Scientist: The target is the SCP2 sterol-binding domain-containing protein from Salipaludibacillus: METLLYSAINDMSQQEQASQLLKKYDIKVKLTCEDRVWYLDFQQSAVNVIQAVEEHEVAVFISGDEEVITHLLKGEDFLLAMSKRGDLIADGALKYLLWLEALFYLYYPKKSH

The starting minibinder is: MKELAKRAREILREVEEKYPGAKVEYASADEDDPDSFEAASVHAELSENEKVVVIILIEDEELTVEVYEWKKPVQ

Predicted structure:
């Protein structure tokens, strides 16, 4: 899981089309995968994992098991569709959820290494 | 609000015609109410190397349409 997350973040930051999406919003996302938590800081057309985030600064909360979060990060399923089915919990303003859904769908995961 | 929702649905129809077979996802408070529209996204995979996302959103009495295109880089 951790390796997949950092790979996805790196791919998003390196790809021009994803970079255009990253310009739209500067937000913090709390990603909970079972018993592990990551905070994603979307800022200045980039995304990084950060540690010290006050909960009121978090715009979007995403929670699911490892299989579901893996599908999301690989662009194999759609964030809002998964949330509507109850496969994961996604909580935040609709504009941010739609933006994240597009972002996860449009970047190209690199698997050649 | 009703006029924005009507225009948003017209745009969605045009997008669906441009990308037949694309997956459409509604974010609306009442899917059975034609005067209710909050957001829709259209996810089209044009080929193995080309994707398009169209986001249609009504927020604060403003209708926005965003188009995001992705093409796999030539290596």
């Amino acid at each position: 899981m951790e390796t997949l997350l950092y790979s996805a973040i790196n791919d998003m930051s390196q790809q021009e089309q994803a970079s255009q999406l990253l310009k739209k919003y500067d937000i913090k996302v709390k990603l909970t995968c079972e018993d592990r938590v990551w905070y994603l800081d979307f800022q200045q057309s980039a995304v990084n994992v950060i540690q010290a985030v006050e909960e009121h600064e978090v715009a979007v909360f995403i929670s699911g098991d490892e299989e579901v979060i893996t599908h999301l990060l690989k662009g194999e399923d759609f964030l809002l569709a998964m949330s509507k089915r109850g496969d994961l919990i996604a909580d935040g303003a609709l504009k941010y959820l739609l933006w994240l859904e597009a972002l996860f769908y449009l970047y190209y995961p690199k698997k050649s290494h | 609000m009703k006029e924005l929702a009507k225009r948003a649905r017209e745009i969605l129809r045009e997008v669906e015609e441009k990308y037949p077979g694309a997956k459409v996802e509604y974010a609306s408070a009442d899917e059975d109410d034609p005067d209710s529209f909050e957001a829709a996204s259209v996810h089209a995979e044009l080929s193995e190397n080309e994707k398009v996302v169209v986001i249609i959103l009504i927020e604060d009495e403003e209708l926005t349409v965003e188009v995001y295109e992705w093409k796999k880089p030539v290596q």

Colleague: All the structures and binding changes here are computed predictions, not observations.

Scientist: What is your verdict on A27F in the binder?

Colleague: Very favourable; predicted binding rises sharply. On strand 1, Ala27 reaches only the target's Leu94, while phenylalanine also meets Leu80, Lys84 and Leu98. The ring probably fills a hydrophobic patch that alanine leaves open. This becomes the best design so far.

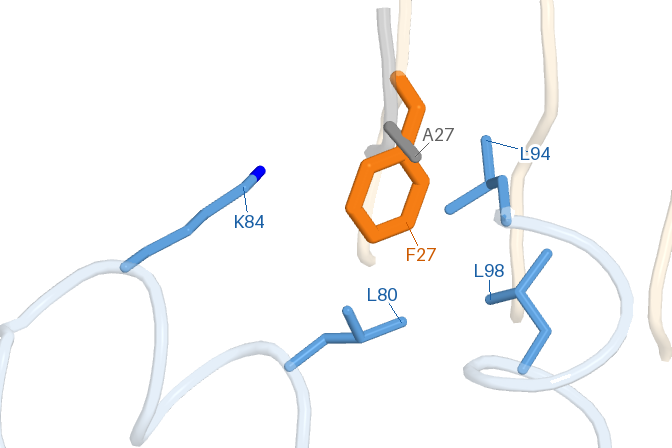
A27F beside target Leu80, Lys84, Leu94 and Leu98, with the old side chain gray, the new one orange and target residues blue. These views use one predicted model apiece and draw its polar contacts as dashes; the discussion ignores those that don't recur across predictions.

Scientist: Does K51V hurt or help?

Colleague: It hurts predicted binding. Lys51, on strand 3, lies against the target's Tyr105 and hydrogen-bonds to Tyr108. Valine trades both for contact with Leu106, and seems too short and nonpolar for the job.

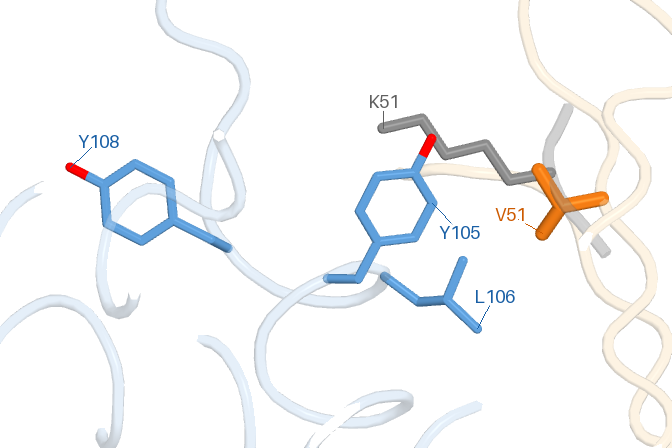
K51V with target Tyr105, Leu106 and Tyr108.

Scientist: Is E25S worth pursuing?

Colleague: Not for binding, which is predicted to stay level. Glu25, on strand 1, hydrogen-bonds to the target's Ala81 backbone but sits near the like-charged Glu101. Serine loses both the bond and the repulsion, which may cancel out.

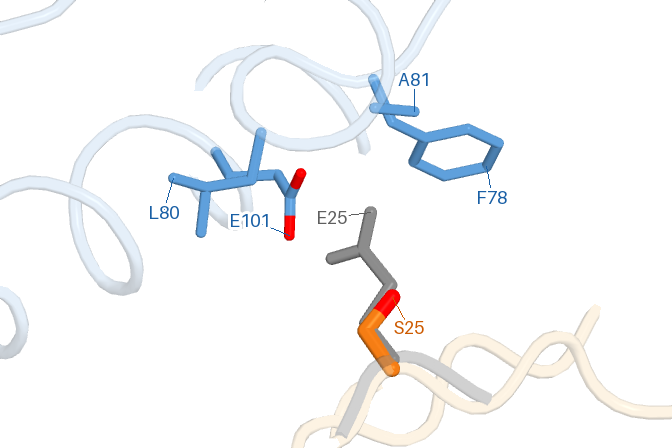
E25S with target Phe78, Leu80, Ala81 and Glu101.

Scientist: How do you judge F27R, E38M, E59D and E66A together?

Colleague: Unfavourable; predicted binding falls. Arg27 keeps only the target's Leu94 from the ring's contacts, and Ala66, on strand 4, loses a salt bridge to Lys24. Met38 settles against Leu94, and Asp59 still pairs with Lys95. A charge among leucines is a plausible culprit, though it isn't isolated.

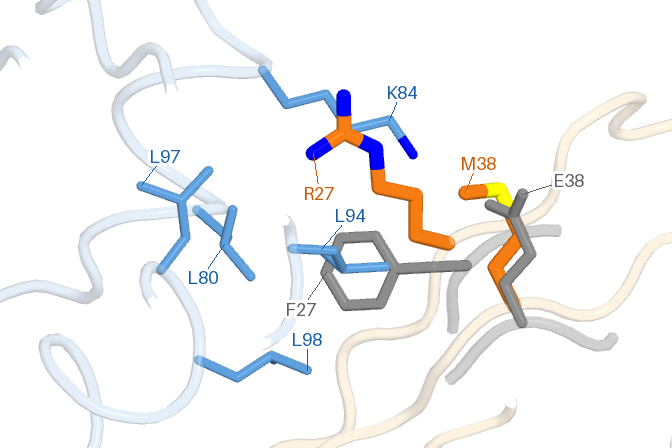
F27R and E38M with target Leu80, Lys84, Leu94, Leu97 and Leu98.

Scientist: Do A39G, A44I, E69D and K71E help or hurt?

Colleague: They hurt in the model. On strand 2, Gly39 gives up most of alanine's contact with the target's Leu94, and Ile44 stays peripheral. On strand 4, Asp69 loses a backbone hydrogen bond to Tyr107, while Glu71 keeps one to Gln17. Either loss could matter.

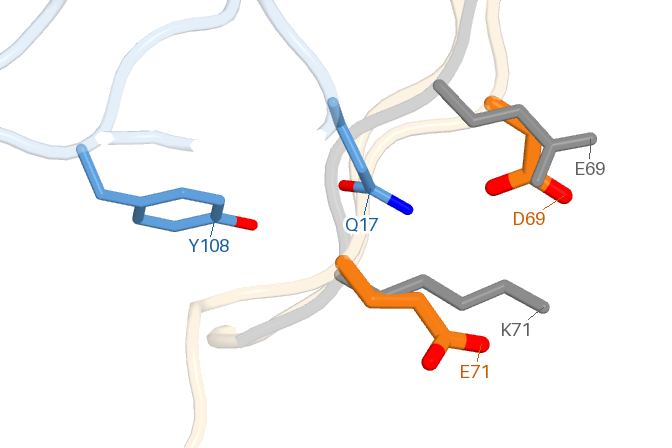
E69D and K71E with target Gln17 and Tyr108.

Scientist: Would you pursue E25T?

Colleague: No, it is expected to bind worse. Threonine loses the bond to the target's Ala81 and rests against Lys84. Serine loses that bond harmlessly, so the contacts don't explain the drop.

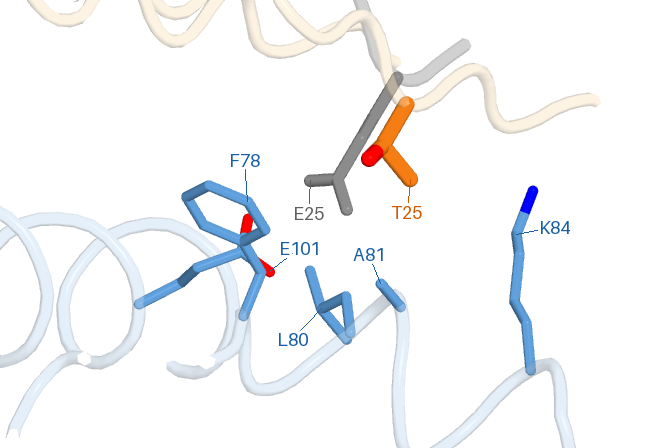
E25T with target Phe78, Leu80, Ala81, Lys84 and Glu101.

Scientist: What is the verdict on Y68L?

Colleague: Neutral; computed binding is about flat. Tyr68, on strand 4, touches the target's Gln20 and Leu21. Leucine keeps only Leu21, and that hydrophobic contact appears to suffice.

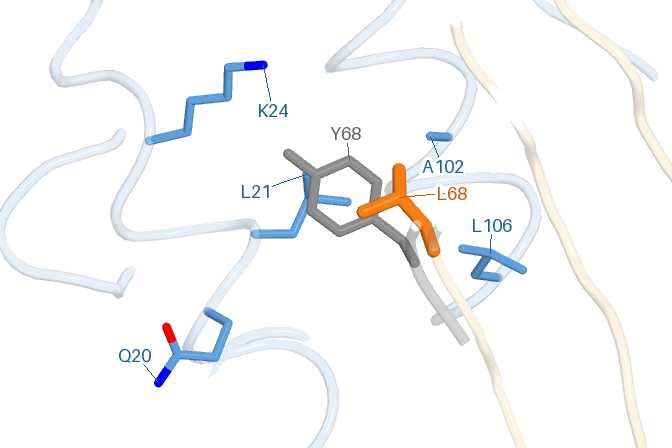
Y68L with target Gln20, Leu21, Lys24, Ala102 and Leu106.

Scientist: Say whether A44L, E59V, E66L and E69D hurt or help.

Colleague: They hurt predicted binding badly. Val59, on strand 3, loses the salt bridge to the target's Lys95, and Leu66 touches Lys24 without pairing with its charge. Leu44 stays peripheral, and Asp69 keeps its backbone bond this time. Losing both bridges may be the cost, though contacts along strand 1 shift too.

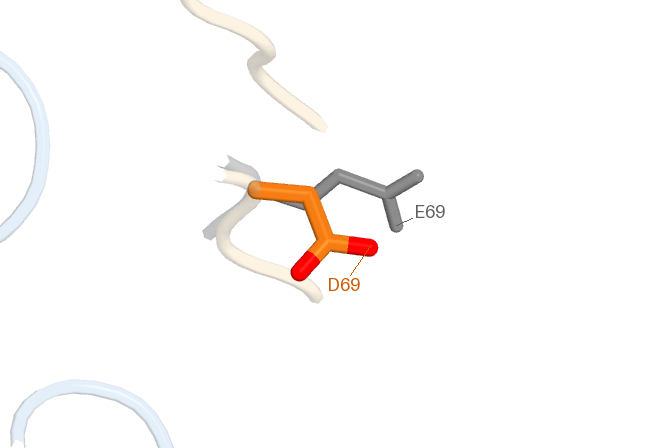
E69D, with no target residue near enough to draw.

Scientist: Is the mutant with E25R, E45N, V52S and E66K worth pursuing?

Colleague: Not for binding; the prediction hardly moves. Arg25 forms a salt bridge with the target's Glu101, but Lys66 now faces the like-charged Lys24, and binder Phe27 loses Leu80 and Lys84. Asn45 and Ser52 remain at the margin. Gain and loss may balance.

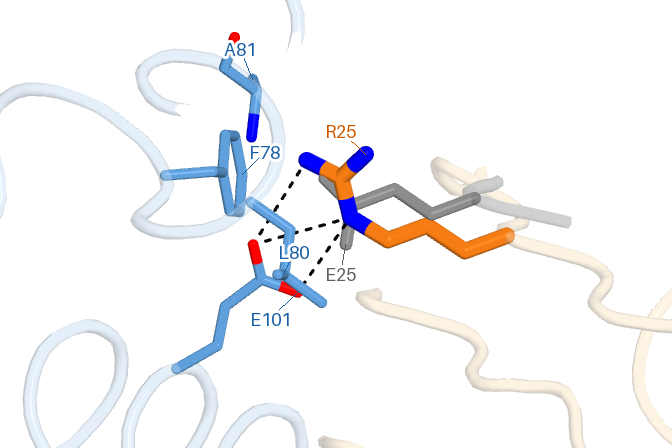
E25R with target Phe78, Leu80, Ala81 and Glu101.

Scientist: Your verdict on E25S, Y26I, F27A and S28I?

Colleague: Unfavourable; modelled binding goes down. Ser25 hydrogen-bonds to the target's Glu101, but Ile26 loses a backbone bond to Lys84, which Ile28 only grazes. Ala27 again reaches just Leu94. Since this undoes the large A27F gain, the missing ring is the likeliest cause.

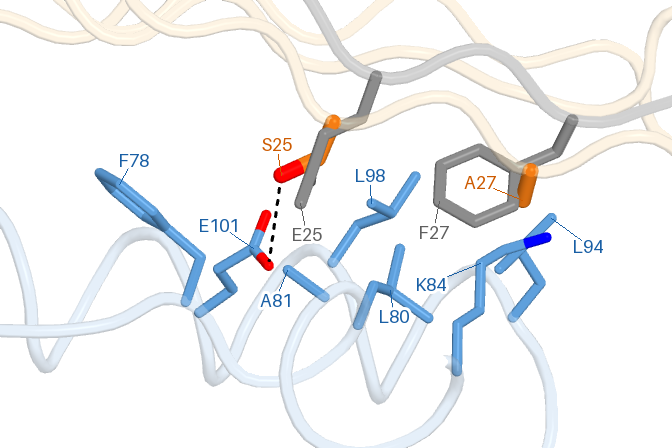
F27A and E25S with target Phe78, Leu80, Ala81, Lys84, Leu94, Leu98 and Glu101.

Scientist: Do K23M, E25Y, K51W and E66D hurt or help?

Colleague: They hurt, by prediction. Met23 keeps the target's Phe78, and Asp66 still pairs with Lys24. Tyr25 lies against Phe78 and Ala81, and Trp51 against Tyr105 and Lys111, but each loses its predecessor's hydrogen bond. The added bulk apparently doesn't compensate.

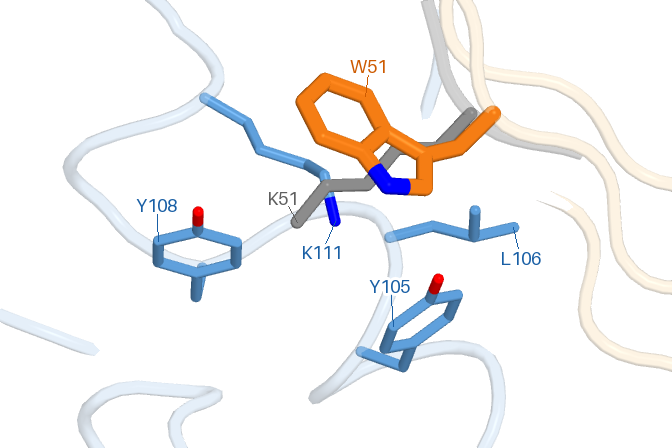
K51W with target Tyr105, Leu106, Tyr108 and Lys111.

Scientist: Is E25P worth following up?

Colleague: No, predicted binding is weaker. Proline touches the target's Phe78 and Glu101, but binder Tyr26 loses its bond to Lys84, and Phe27 slips off Leu80 and Lys84. Lacking a backbone NH, proline may distort the strand.

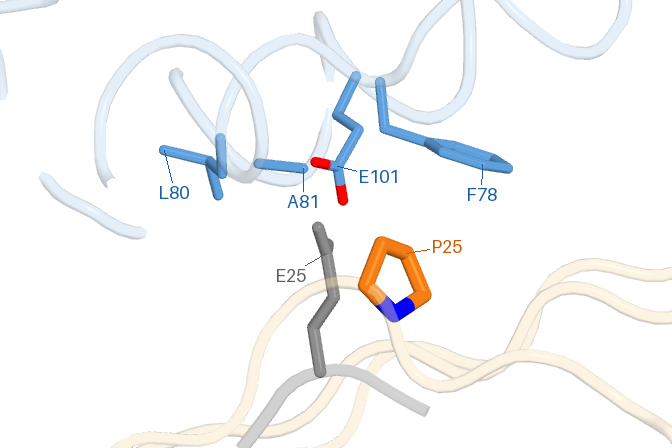
E25P with target Phe78, Leu80, Ala81 and Glu101.

Scientist: What verdict would you give H43K, K51R, E59D and E66D?

Colleague: Favourable; predicted binding goes up. On strand 2, Lys43 replaces histidine's hydrogen bond to the target's Glu101 with a salt bridge, keeping Phe78 but leaving Tyr105. Arg51 hydrogen-bonds to the backbones of Gly75 and Tyr105 and lies against Tyr105 and Tyr108. Both aspartates preserve their bridges. The new polar contacts may explain the gain, though no mutation is isolated. All four join Phe27 in the best design so far.

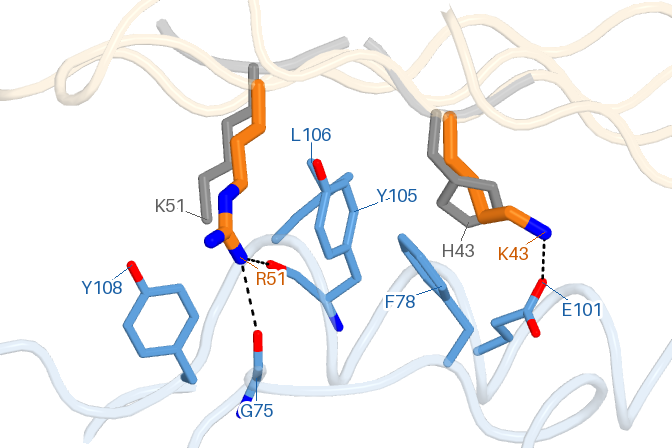
H43K and K51R with target Gly75, Phe78, Glu101, Tyr105, Leu106 and Tyr108.

Scientist: Do R51F, L57Y, D59E and E69I help or hurt?

Colleague: They hurt greatly in the model. Phe51 exchanges arginine's whole network for contact with the target's Leu106. Tyr57 stays against Lys95, but Glu59 loses the bridge to it, and Ile69 loses the backbone bond to Tyr107. Several polar links vanish together, so the blame may be shared.

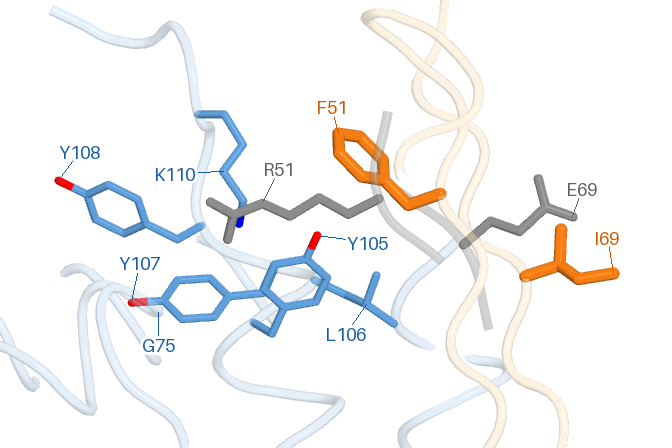
R51F and E69I with target Gly75, Tyr105, Leu106, Tyr107, Tyr108 and Lys110.

Scientist: Is D66G worth pursuing?

Colleague: Not for binding, which is computed to be much the same. Glycine abandons the salt bridge to the target's Lys24. That pair seems dispensable, perhaps because water competes for it, so the earlier drops probably owe more to other positions.

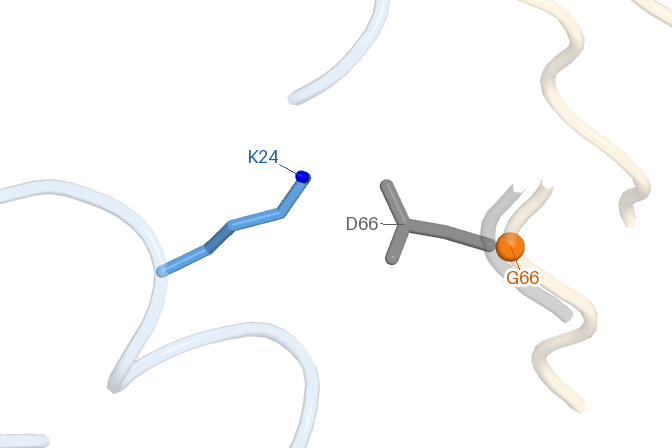
D66G with target Lys24.

Scientist: How do you rate K23L?

Colleague: Neutral; predicted binding holds steady. On strand 1, lysine and leucine both rest against the target's Phe78, suggesting that the carbon chain makes this contact and the charge is optional.

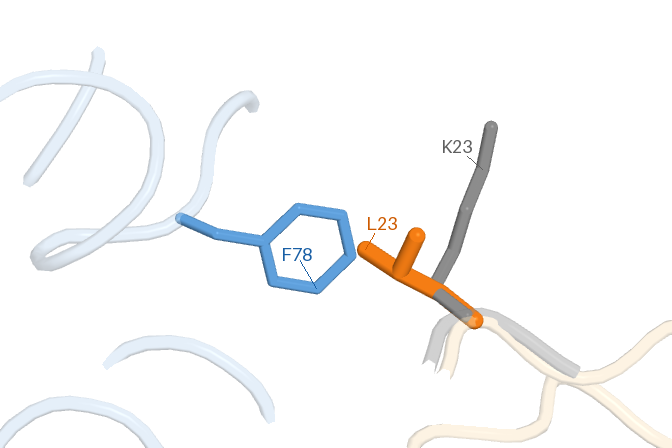
K23L with target Phe78.

Scientist: Does F27M hurt or help?

Colleague: It hurts predicted binding. Methionine meets the same target residues as the ring now does, Leu80, Leu94 and Leu98, so its partners don't explain the drop. A flat, rigid ring may fill the space better than a flexible chain.

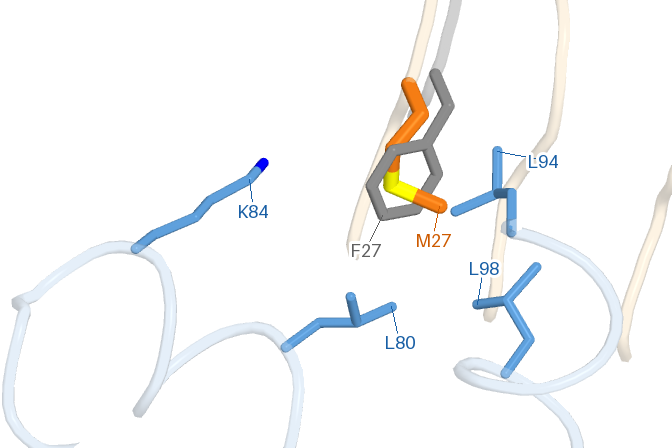
F27M with target Leu80, Lys84, Leu94 and Leu98.

Scientist: Would you pursue E38I, E45G, R51Y and E69A?

Colleague: No, that mutant is predicted to bind far worse. Ile38 gains the target's Leu94 as binder Ala39 loses it, and Gly45 stays marginal. Tyr51 touches Tyr105 and Lys110 without arginine's hydrogen bonds, and Ala69 loses the bond to Tyr107. Again, those lost bonds are plausible causes.

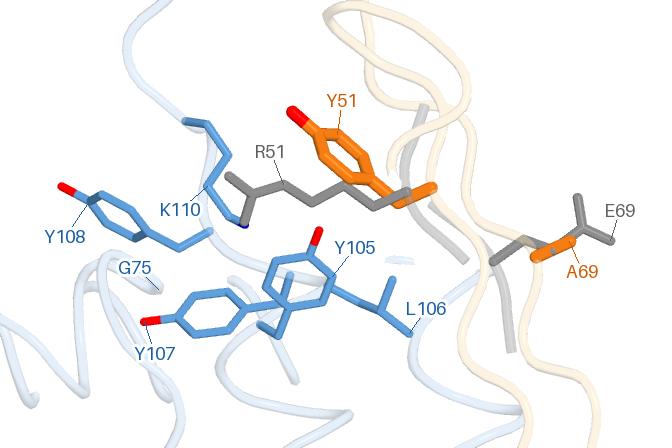
R51Y and E69A with target Gly75, Tyr105, Leu106, Tyr107, Tyr108 and Lys110.

Scientist: And the verdict on K2E, K23D, K43R and V52I?

Colleague: Unfavourable; expected binding falls. Glu2, in helix 1, has no lasting target contact, and Ile52 stays peripheral. Arg43 keeps the bridge to the target's Glu101 and adds Tyr105. The clearest loss is that short, charged Asp23 hardly reaches Phe78, though it may not act alone.

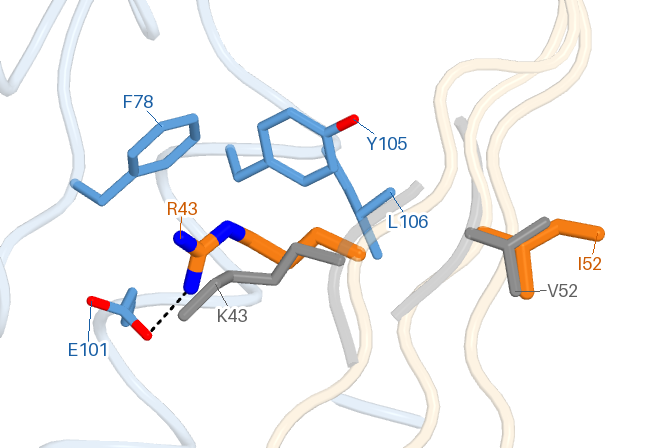
K43R and V52I with target Phe78, Glu101, Tyr105 and Leu106.

Scientist: Which design comes out best overall?

Colleague: The one with A27F, H43K, K51R, E59D and E66D, predicted to bind far better than the start: MKELAKRAREILREVEEKYPGAKVEYFSADEDDPDSFEAASVKAELSENERVVVIILIDDEELTVDVYEWKKPVQ

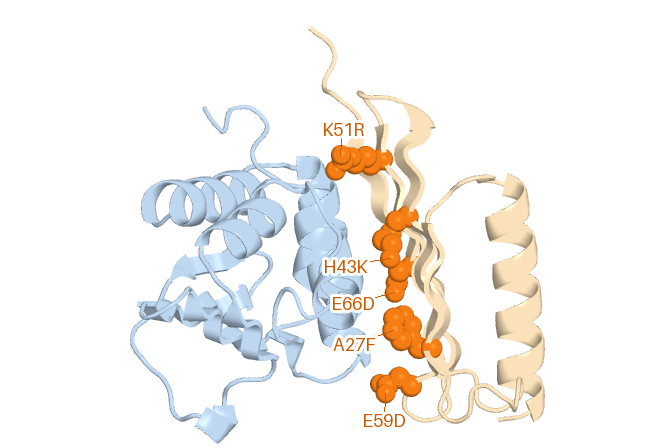
The final complex, with the target pale blue, the binder pale orange and side chains that differ from the start as orange spheres.

Scientist: So what does this target want from a binder?

Colleague: The predictions favour a hydrophobic centre edged with polar links. The clearest preference is phenylalanine at binder position 27, against the target's Leu80, Leu94 and Leu98. Binder Ala39, Val53, Ile55 and Trp70 extend that surface, though none is varied alone.

Around it, they favour lysine at 43 facing the target's Glu101, arginine at 51 reaching the Gly75 and Tyr105 backbones, and an acid at 59 for Lys95, all supported mainly by combined mutations. Binder Glu69 looks worth keeping. Lysine or leucine serves at 23, tyrosine or leucine at 68, and the charge at 66 is optional.

They disfavour small, flexible or charged residues at 27, valine or aromatics at 51, and proline or threonine at 25.